# An antibody Fv against a Clostridium DUF4325 protein

This site on a DUF4325 domain-containing protein from Clostridium poses a problem of mixed chemistry. Acidic side chains lie near lysines, small polar residues and patches of hydrocarbon, spread over helices and loops. A binder has to cover the greasy parts while replacing the water that it strips from the polar ones.

Target sequence: MNLVIKDIIGSKVASENEQGDLIFDEIATSLDKSEAEILLDFSGLKLITTAFLNNAIGKLYKNYGKEKLNNRLKIKNITDKGDVELLKLVILNAMEAA

Starting Fv: VH: DVQLQESGPGLVKPSQSLSLTCSVTGYSITGRQPWNWIRQFPGNKLEWMGYIRYKGKTTYNPSLKNRVSITRDTSKNQFFLKLNSVTAEDTARYYCTRLSPDDSYWGQGTLVTVSA VL: DIVMTQSQKFMSTSVGDRVSITCKASQNIQKLLAWYQQKPGQSPKLLIYSAKYRHTGVPDRFTGSGSGTDFTLTINNMKSEDLADYFCQQFHDKSRTFGAGTKLELK

Here is the predicted structure of the unmutated complex.
């Protein structure tokens, strides 16, 4: 199952908590209804912020935990090294706060 | 193509309510983008008044929070501005917009004058 | 609220000039800034989003730069159709605040 962030949020700029909640809801629904792998696709995004990532992905790790997500959720097409490091930090912080 | 058109009275008396309609074609207002009201005063200053988003969630400019409400009728693909207790300082051109971080669509704007 | 300051209310310029319009945010807004152009009798039009990306159809003589609190819109090789009001706007907070605008005029 391929979830393209740009298409789901309708923007090339992933900067808002509410946009992150849209992505969280799509993934959470897929996790509950299927055992299929979920591909979260960052193609076409021009800007990504911690406000977006916290609600989209950080909240998933807080709610479901690393073990469940590592087998079900795959990230693709995140190519900027700064964005990759930001995502890793968001995940780490979310798991520490859980 | 997304098109927005403002309509409503051009003249409102002080202390009354200003009511405007935005009619939208080419895109559903139940989509995931925020639908805004923005006004432009004499002297060109722009002020964001608020928006309505998917599921009908609203957010308002704190300086207007007690006077402004934004609602919608999804069956007509319209959203509405109500501004209560108007004064001459509310005289402005009122725009409805679809305003996102990477795109914007604006109506032509409608002039509203508050005068006795 | 985040205050957006455009200290230049008016700028006199000539065709062919390089023009720079500045905008300052009262706090760090990262790159969450847009530039709009408004010609007389028209609605604002998006020129630049996320501080530096041109909106579809915007000529490459328009460039945006900056991050944090200080932002610049630059027009290279100014043309007569570029005479307009220019506004910055932040998307960092839900409250979308605008600068007061900068008007480009011919000398």

All structures and effects described here come from computation rather than experiment. Binder residues are marked VH or VL and numbered sequentially along each chain, while unmarked residues belong to the target. Each variant is built on, and compared with, the best design so far, called the template.

## VL CDR1 and VH CDR3

Note on asparagine in place of VL Gln30: predicted binding goes up. The glutamine only grazes Thr49, and the shorter amide has no lasting contact with the target. Elsewhere, VH Asp102 gains a salt bridge to Lys12 and VL Lys94 settles against Glu18, so the benefit may be indirect. This variant becomes the template.

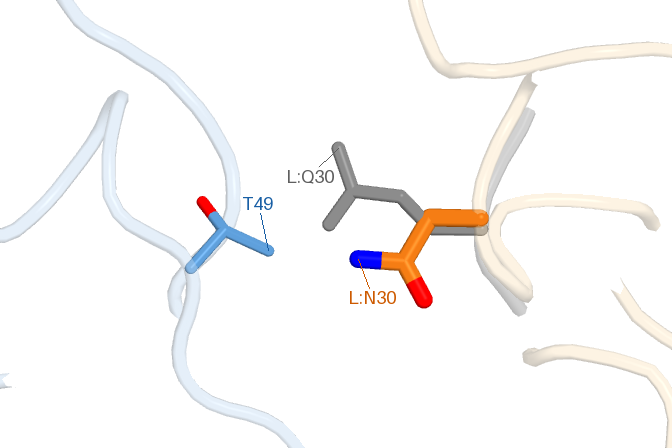
Asparagine in place of VL Gln30 near Thr49, with the old side chain gray, the new one orange and target residues blue. Throughout, dashed lines are the polar contacts of just the one model drawn; the text follows the consensus of the predictions, so the two can differ.

As long as threonine stands in place of VH Asp102, the binder is expected to fall far short of the template. The aspartate lies against Ser11 and Lys12, hydrogen bonds to Ser11 and the Lys12 backbone, and pairs with the lysine's charge. Threonine is neutral and branched, probably a poor substitute in that network, and no reliable bound structure emerges.

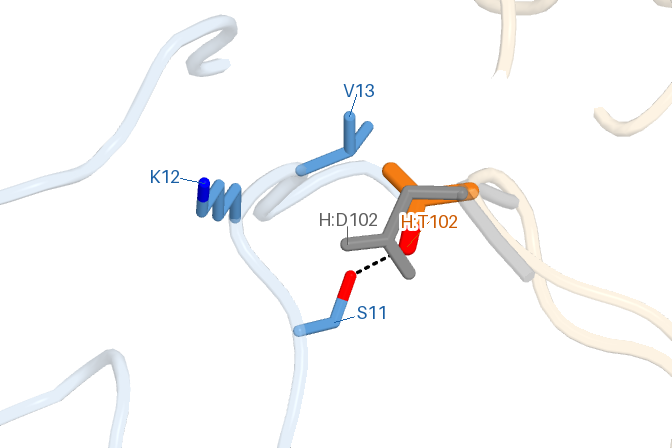
Threonine in place of VH Asp102, with Ser11, Lys12 and Val13.

The variant with histidine in place of VL Leu32 is predicted to bind far less tightly than the template. Leucine rests against Ser15 and Leu47, whereas the histidine variant cannot be placed on the target with confidence. A rigid, polar ring may fit badly where an aliphatic side chain meets Leu47.

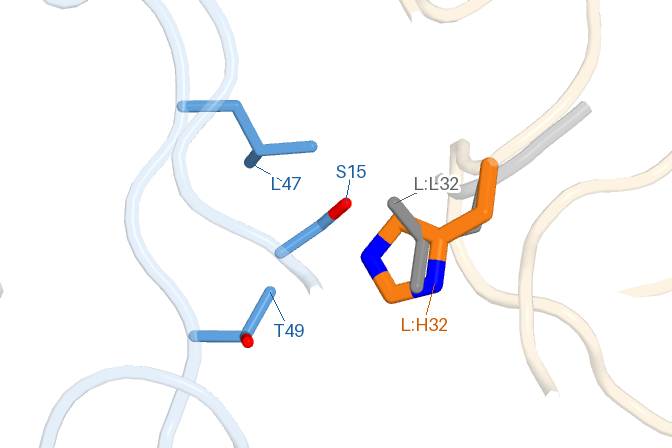
Histidine in place of VL Leu32, with Ser15, Leu47 and Thr49.

Note on histidine in place of VH Pro101: modelled binding goes down. Histidine keeps proline's contact with Val13, leans on Glu16 and hydrogen bonds to Ser15 and Glu16. However, neighbouring VH Asp102 loses its salt bridge to Lys12. The ring may win its new bonds at the price of displacing the loop.

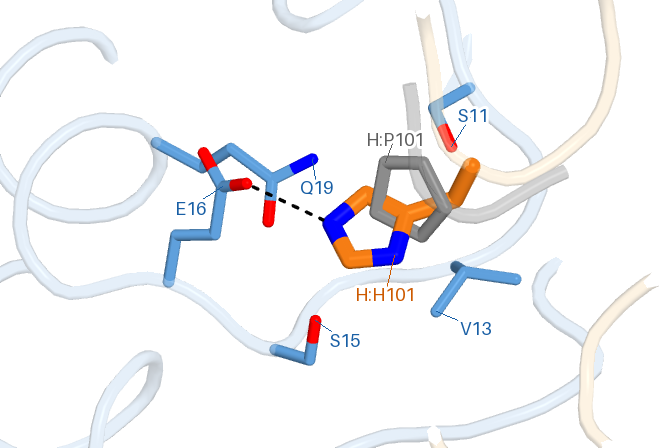
Histidine in place of VH Pro101, with Ser11, Val13, Ser15, Glu16 and Gln19.

With arginine in place of VH Pro101, the binder should underperform the template by a wide margin. A compact residue against Val13 gives way to a long cation, and the binding mode becomes uncertain. Although Glu16 offers an opposite charge nearby, there may be too little room.

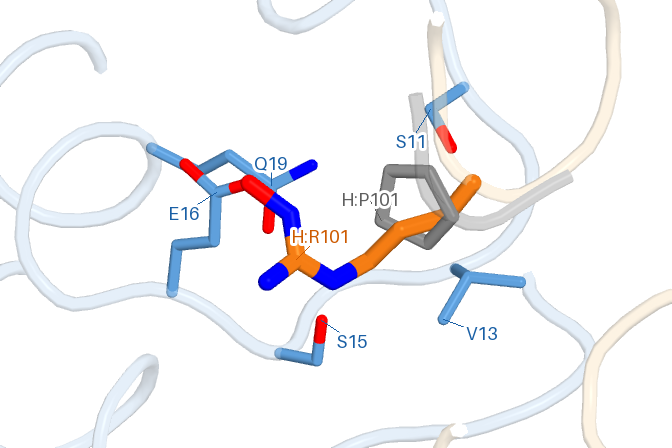
Arginine in place of VH Pro101, with Ser11, Val13, Ser15, Glu16 and Gln19.

## The VH loops and their polar partners

The variant with methionine in place of VH Arg53 and tyrosine in place of VH Asp102 is predicted to bind far more weakly than the template. Neither neutral replacement can reproduce the old salt bridges, from the arginine to Glu16 and Glu18 and from the aspartate to Lys12. No dependable complex is obtained, and the loss cannot be divided between the swaps.

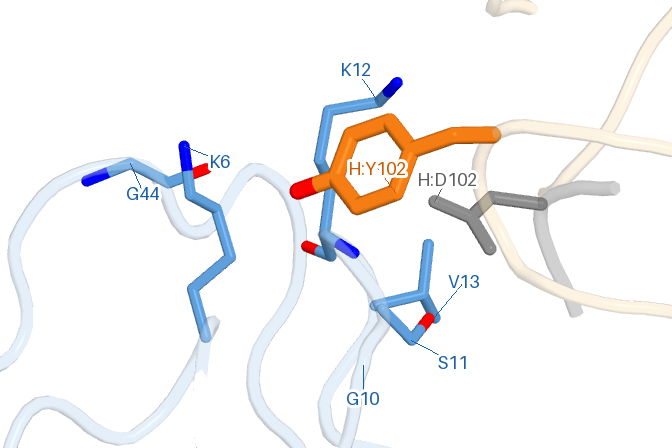
Tyrosine in place of VH Asp102, laid onto the template's pose, with Gly10, Ser11, Lys12 and Val13 among the residues drawn.

Note on asparagine in place of VH Asp102: computed binding drops steeply. Again there is no trustworthy bound structure. Asparagine has nearly the shape of aspartate, but it is uncharged and turns one hydrogen-bond acceptor into a donor. This suggests that Ser11 and Lys12 call for the carboxylate itself.

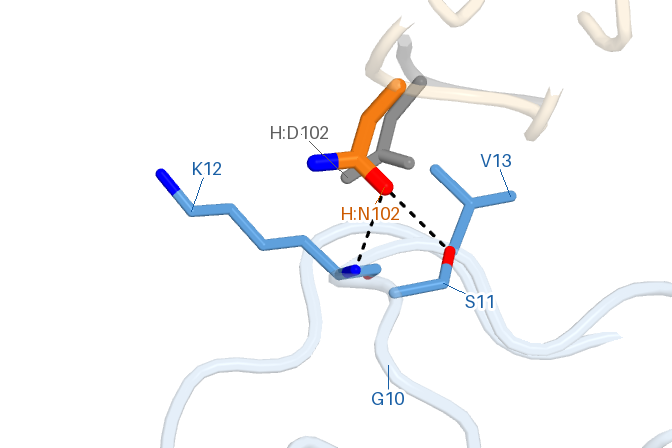
Asparagine in place of VH Asp102, with Gly10, Ser11, Lys12 and Val13.

As long as asparagine stands in place of VH Thr59, the binder is expected to track the template closely. A glancing contact with Glu18 becomes a hydrogen bond, while VL Tyr49 loses its packing with Lys46 and VL Lys94 its packing with Glu18. Gain and losses may cancel, and the swap is not kept.

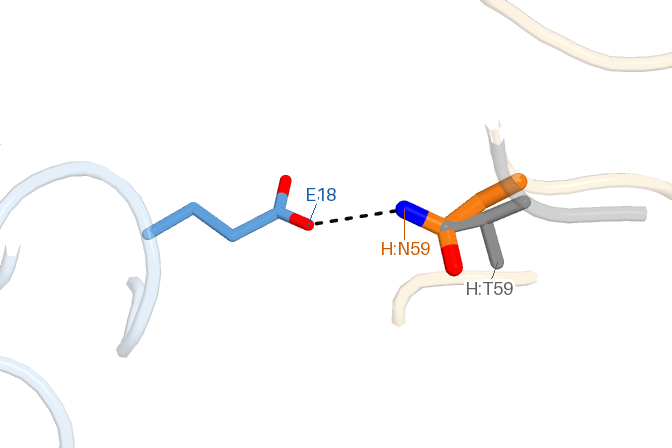
Asparagine in place of VH Thr59, with Glu18.

The variant with lysine in place of VH Arg53 is predicted to bind less tightly than the template. Arginine's broad guanidinium spans Glu16 and Glu18, but lysine pairs only with Glu18, so charge alone seems insufficient. VL Tyr53 gains a hydrogen bond to the Lys46 backbone. Against that, the links from VH Gln33 to the Ile9 backbone, VH Tyr51 to Glu18 and VH Asp102 to the Lys12 charge all disappear.

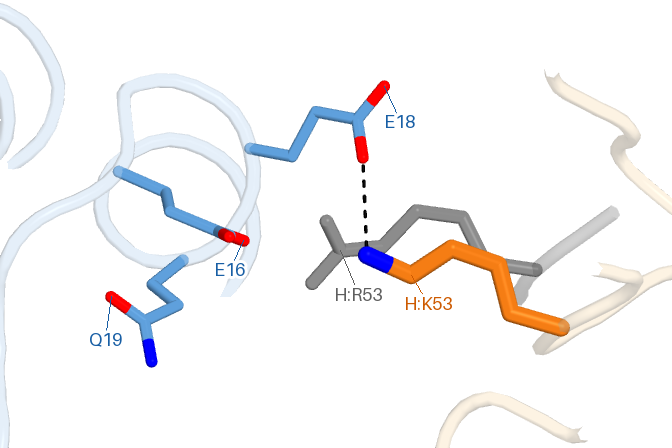
Lysine in place of VH Arg53, with Glu16, Glu18 and Gln19.

Note on leucine in place of VH Gln33 together with isoleucine in place of VH Tyr54: predicted binding stays about level. Leucine trades glutamine's hydrogen bonds to the Ile9 and Gly10 backbone for packing against Gly10, and isoleucine takes over tyrosine's contact with Leu22. The salt bridge from VH Asp102 to Lys12 lapses. Nonpolar contact may make up for the lost polar bonds, but the template stays unchanged.

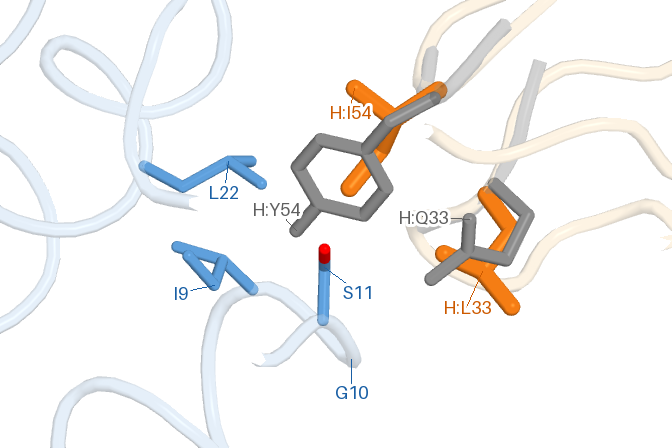
Leucine in place of VH Gln33 and isoleucine in place of VH Tyr54, with Ile9, Gly10, Ser11 and Leu22.

With serine in place of VH Arg32 and asparagine in place of VH Asp102, the binder is expected to trail the template badly. Serine is too short to copy the arginine's reach to Leu22 and its salt bridge to Glu26, and the complex cannot be modelled reliably. The asparagine has that effect alone, so this variant says little about the serine.

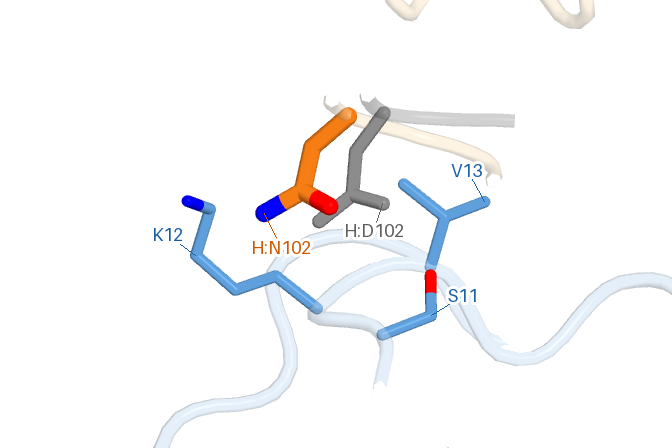
Asparagine in place of VH Asp102, laid onto the template's pose, with Ser11, Lys12 and Val13.

## VH CDR1 and CDR2 with the VL loops

The variant with tyrosine in place of VH Gln33 and isoleucine in place of VL Ser50 is predicted to bind more tightly than the template. Tyrosine gives up the hydrogen bond to Ile9, keeps the one to the Gly10 backbone and lies against that glycine, whose lack of a side chain leaves room for a ring. Where serine merely brushes Val13 and Leu47, isoleucine nestles against both and against Lys46, plausibly burying a greasy patch. VH Tyr54 also gains packing and a hydrogen bond with Asp25. Both swaps enter the template.

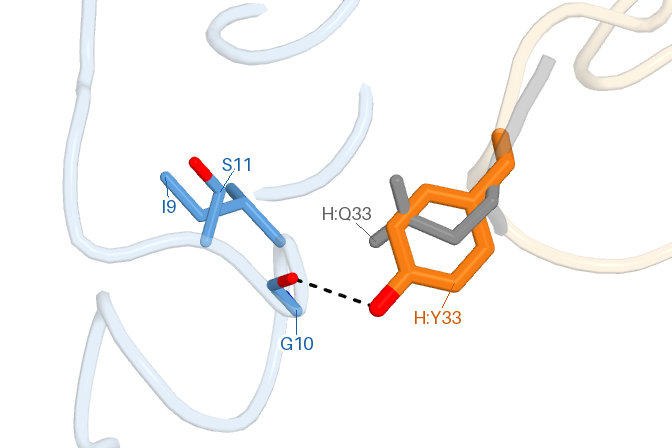
Tyrosine in place of VH Gln33, with Ile9, Gly10 and Ser11.

Note on tyrosine in place of VH Lys55 together with arginine in place of VL Phe91: modelled binding falls sharply. The lysine's salt bridge to Asp25 dwindles to a faint touch, while the new arginine pairs with Glu16, which phenylalanine scarcely reaches. VH Arg53 shifts from Glu16 to Asp21, perhaps displaced by the added cation. VH Tyr51 and VH Pro101 gain packing with Glu18 and Glu16 respectively, but VH Tyr54 loses it with Asp25 and VL Leu32 with Leu47. Either swap could be responsible.

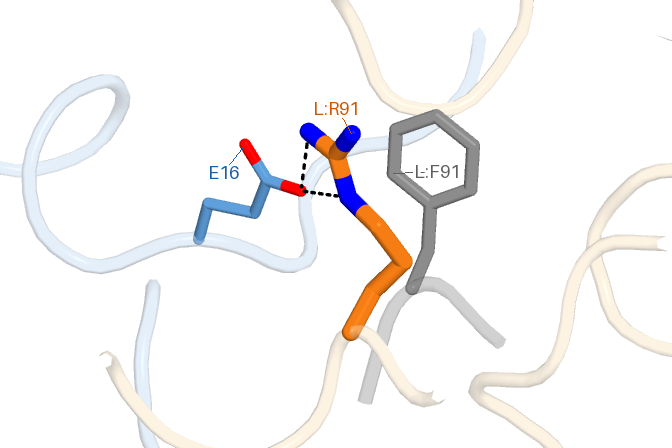
Arginine in place of VL Phe91, with Glu16.

As long as glutamine is back in place of VH Tyr33, the binder is expected to underperform the template. Glutamine keeps the Gly10 contacts and restores the hydrogen bond to Ile9. VH Arg32 regains its salt bridge to Glu26 but loses its Ile8 backbone bond and Ile9 packing. VH Asp102 gains packing with Lys12, and VL Tyr49 loses it with Val13. Since VL Ile50 remains, the tyrosine has value of its own, possibly through positioning VH Arg32.

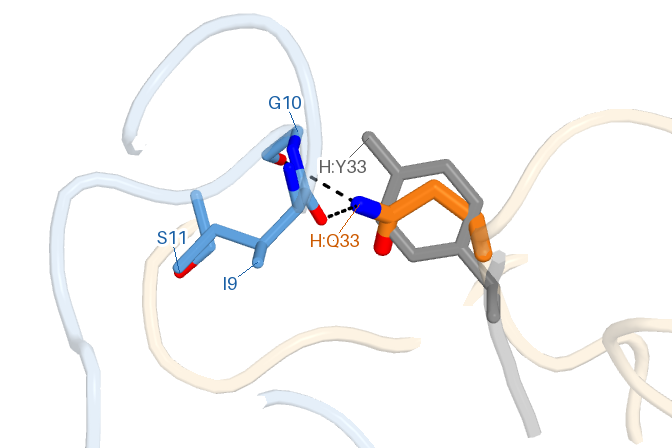
Glutamine in place of VH Tyr33, with Ile9, Gly10 and Ser11.

The variant with alanine in place of VH Arg32 and lysine in place of VH Thr59 is predicted to bind much less tightly than the template. Arginine hydrogen bonds to the Ile8 backbone and lies along Ile8, Ile9 and Leu22, of which alanine reaches only Ile9. The lysine finds no steady partner, even though threonine sits at the edge of Glu18, and VL Tyr49 slips off Val13. Uncovering the hydrophobic patch is a likely cost, though the swaps are not separated.

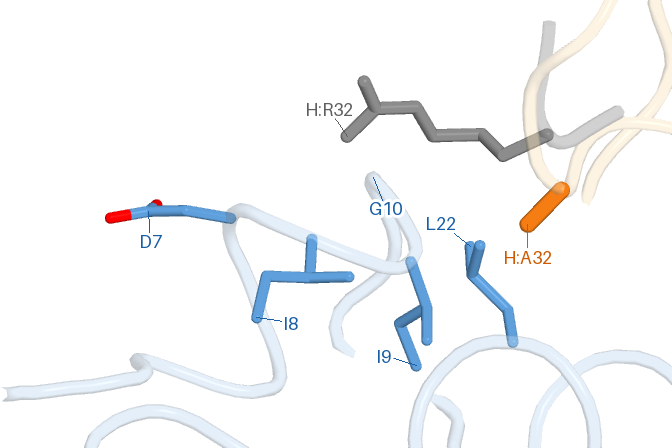
Alanine in place of VH Arg32, with Asp7, Ile8, Ile9, Gly10 and Leu22.

Note on asparagine in place of VH Arg32: predicted binding goes down. The amide hydrogen bonds to the backbone of Ile8 and Ile9 and still touches Ile9 and Leu22, but it no longer packs with Ile8. Arginine's length, and perhaps its charge near an acidic helix, seems worth more than the added bond.

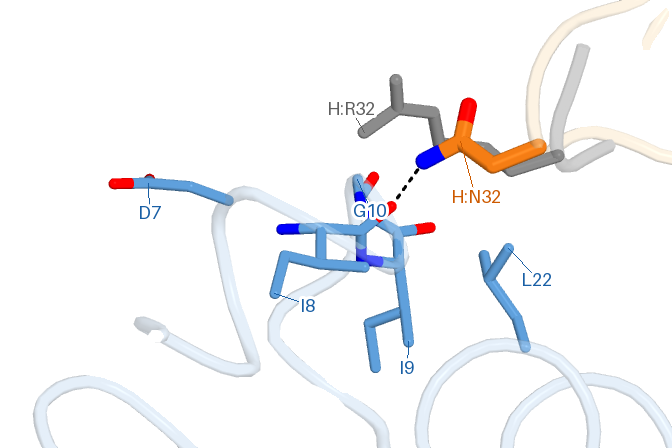
Asparagine in place of VH Arg32, with Asp7, Ile8, Ile9, Gly10 and Leu22.

## Around Ser15

With phenylalanine in place of VL Leu32, the binder is expected to fall well below the template. The ring keeps Leu47 and exchanges Ser15 for Thr49, a modest change that does not explain so large a loss. Together with the histidine result, it suggests that flat rings fit poorly here.

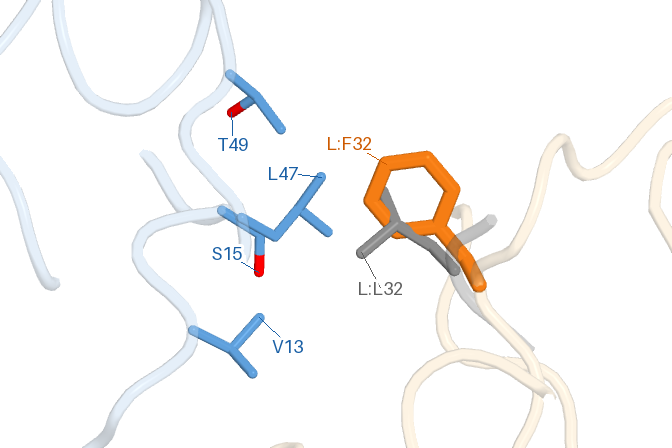
Phenylalanine in place of VL Leu32, with Val13, Ser15, Leu47 and Thr49.

The variant with asparagine in place of VH Pro101 is predicted to bind more tightly than the template. Asparagine keeps the contact with Val13 and adds hydrogen bonds to Ser11, Ser15, Gln19 and the Val13 backbone, while VH Asp102 retains its salt bridge. The small amide appears to satisfy a polar pocket that proline cannot, without the bulk of histidine or arginine. The swap is kept.

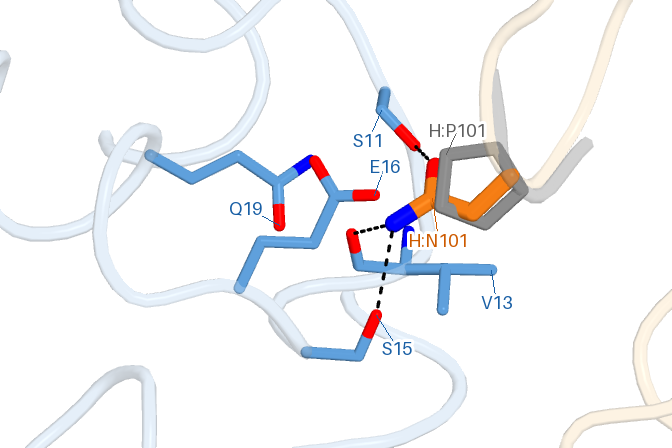
Asparagine in place of VH Pro101, with Ser11, Val13, Ser15, Glu16 and Gln19.

## The whole interface

This last variant is the best overall and is predicted to bind far better than the starting Fv, with a confidently modelled interface. It carries VH Tyr33, VH Asn101, VL Asn30 and VL Ile50.

Final Fv: VH: DVQLQESGPGLVKPSQSLSLTCSVTGYSITGRYPWNWIRQFPGNKLEWMGYIRYKGKTTYNPSLKNRVSITRDTSKNQFFLKLNSVTAEDTARYYCTRLSNDDSYWGQGTLVTVSA VL: DIVMTQSQKFMSTSVGDRVSITCKASQNINKLLAWYQQKPGQSPKLLIYIAKYRHTGVPDRFTGSGSGTDFTLTINNMKSEDLADYFCQQFHDKSRTFGAGTKLELK

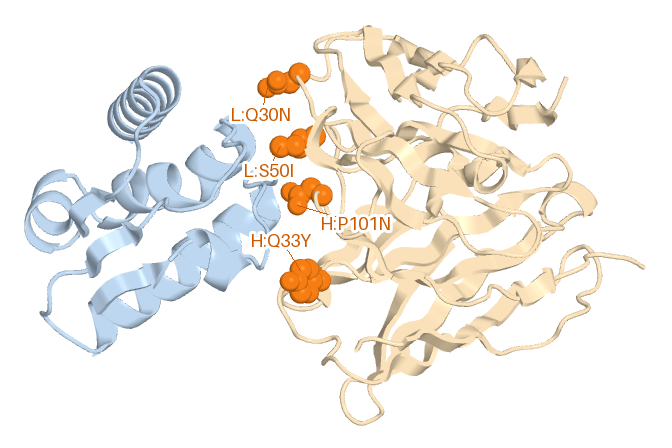
The whole final complex, with the target pale blue, the binder pale orange and side chains that differ from the start as orange spheres.

The predictions favor small polar residues against the loop from Ser11 to Ser15: a carboxylate at VH 102 and a compact amide at VH 101. For the acidic residues, they favor arginine at VH 53, with VL Arg96, VL Lys94 and VH Lys55 meeting Glu16, Glu18 and Asp25 respectively. Arginine at VH 32 covers Ile8, Ile9 and Leu22, and tyrosine at VH 33 lies over Gly10. Around Leu47 they favor aliphatic side chains, namely leucine at VL 32 and probably isoleucine at VL 50, which is never tested alone. Asparagine is preferred to glutamine at VL 30, apparently indirectly.

The changes to avoid, on these predictions, are neutralizing VH Asp102, shortening VH Arg32 or VH Arg53, and putting a ring at VL 32 or a bulky residue at VH 101. An added hydrogen bond or salt bridge is no assurance of better predicted binding, especially when existing contacts are lost in exchange.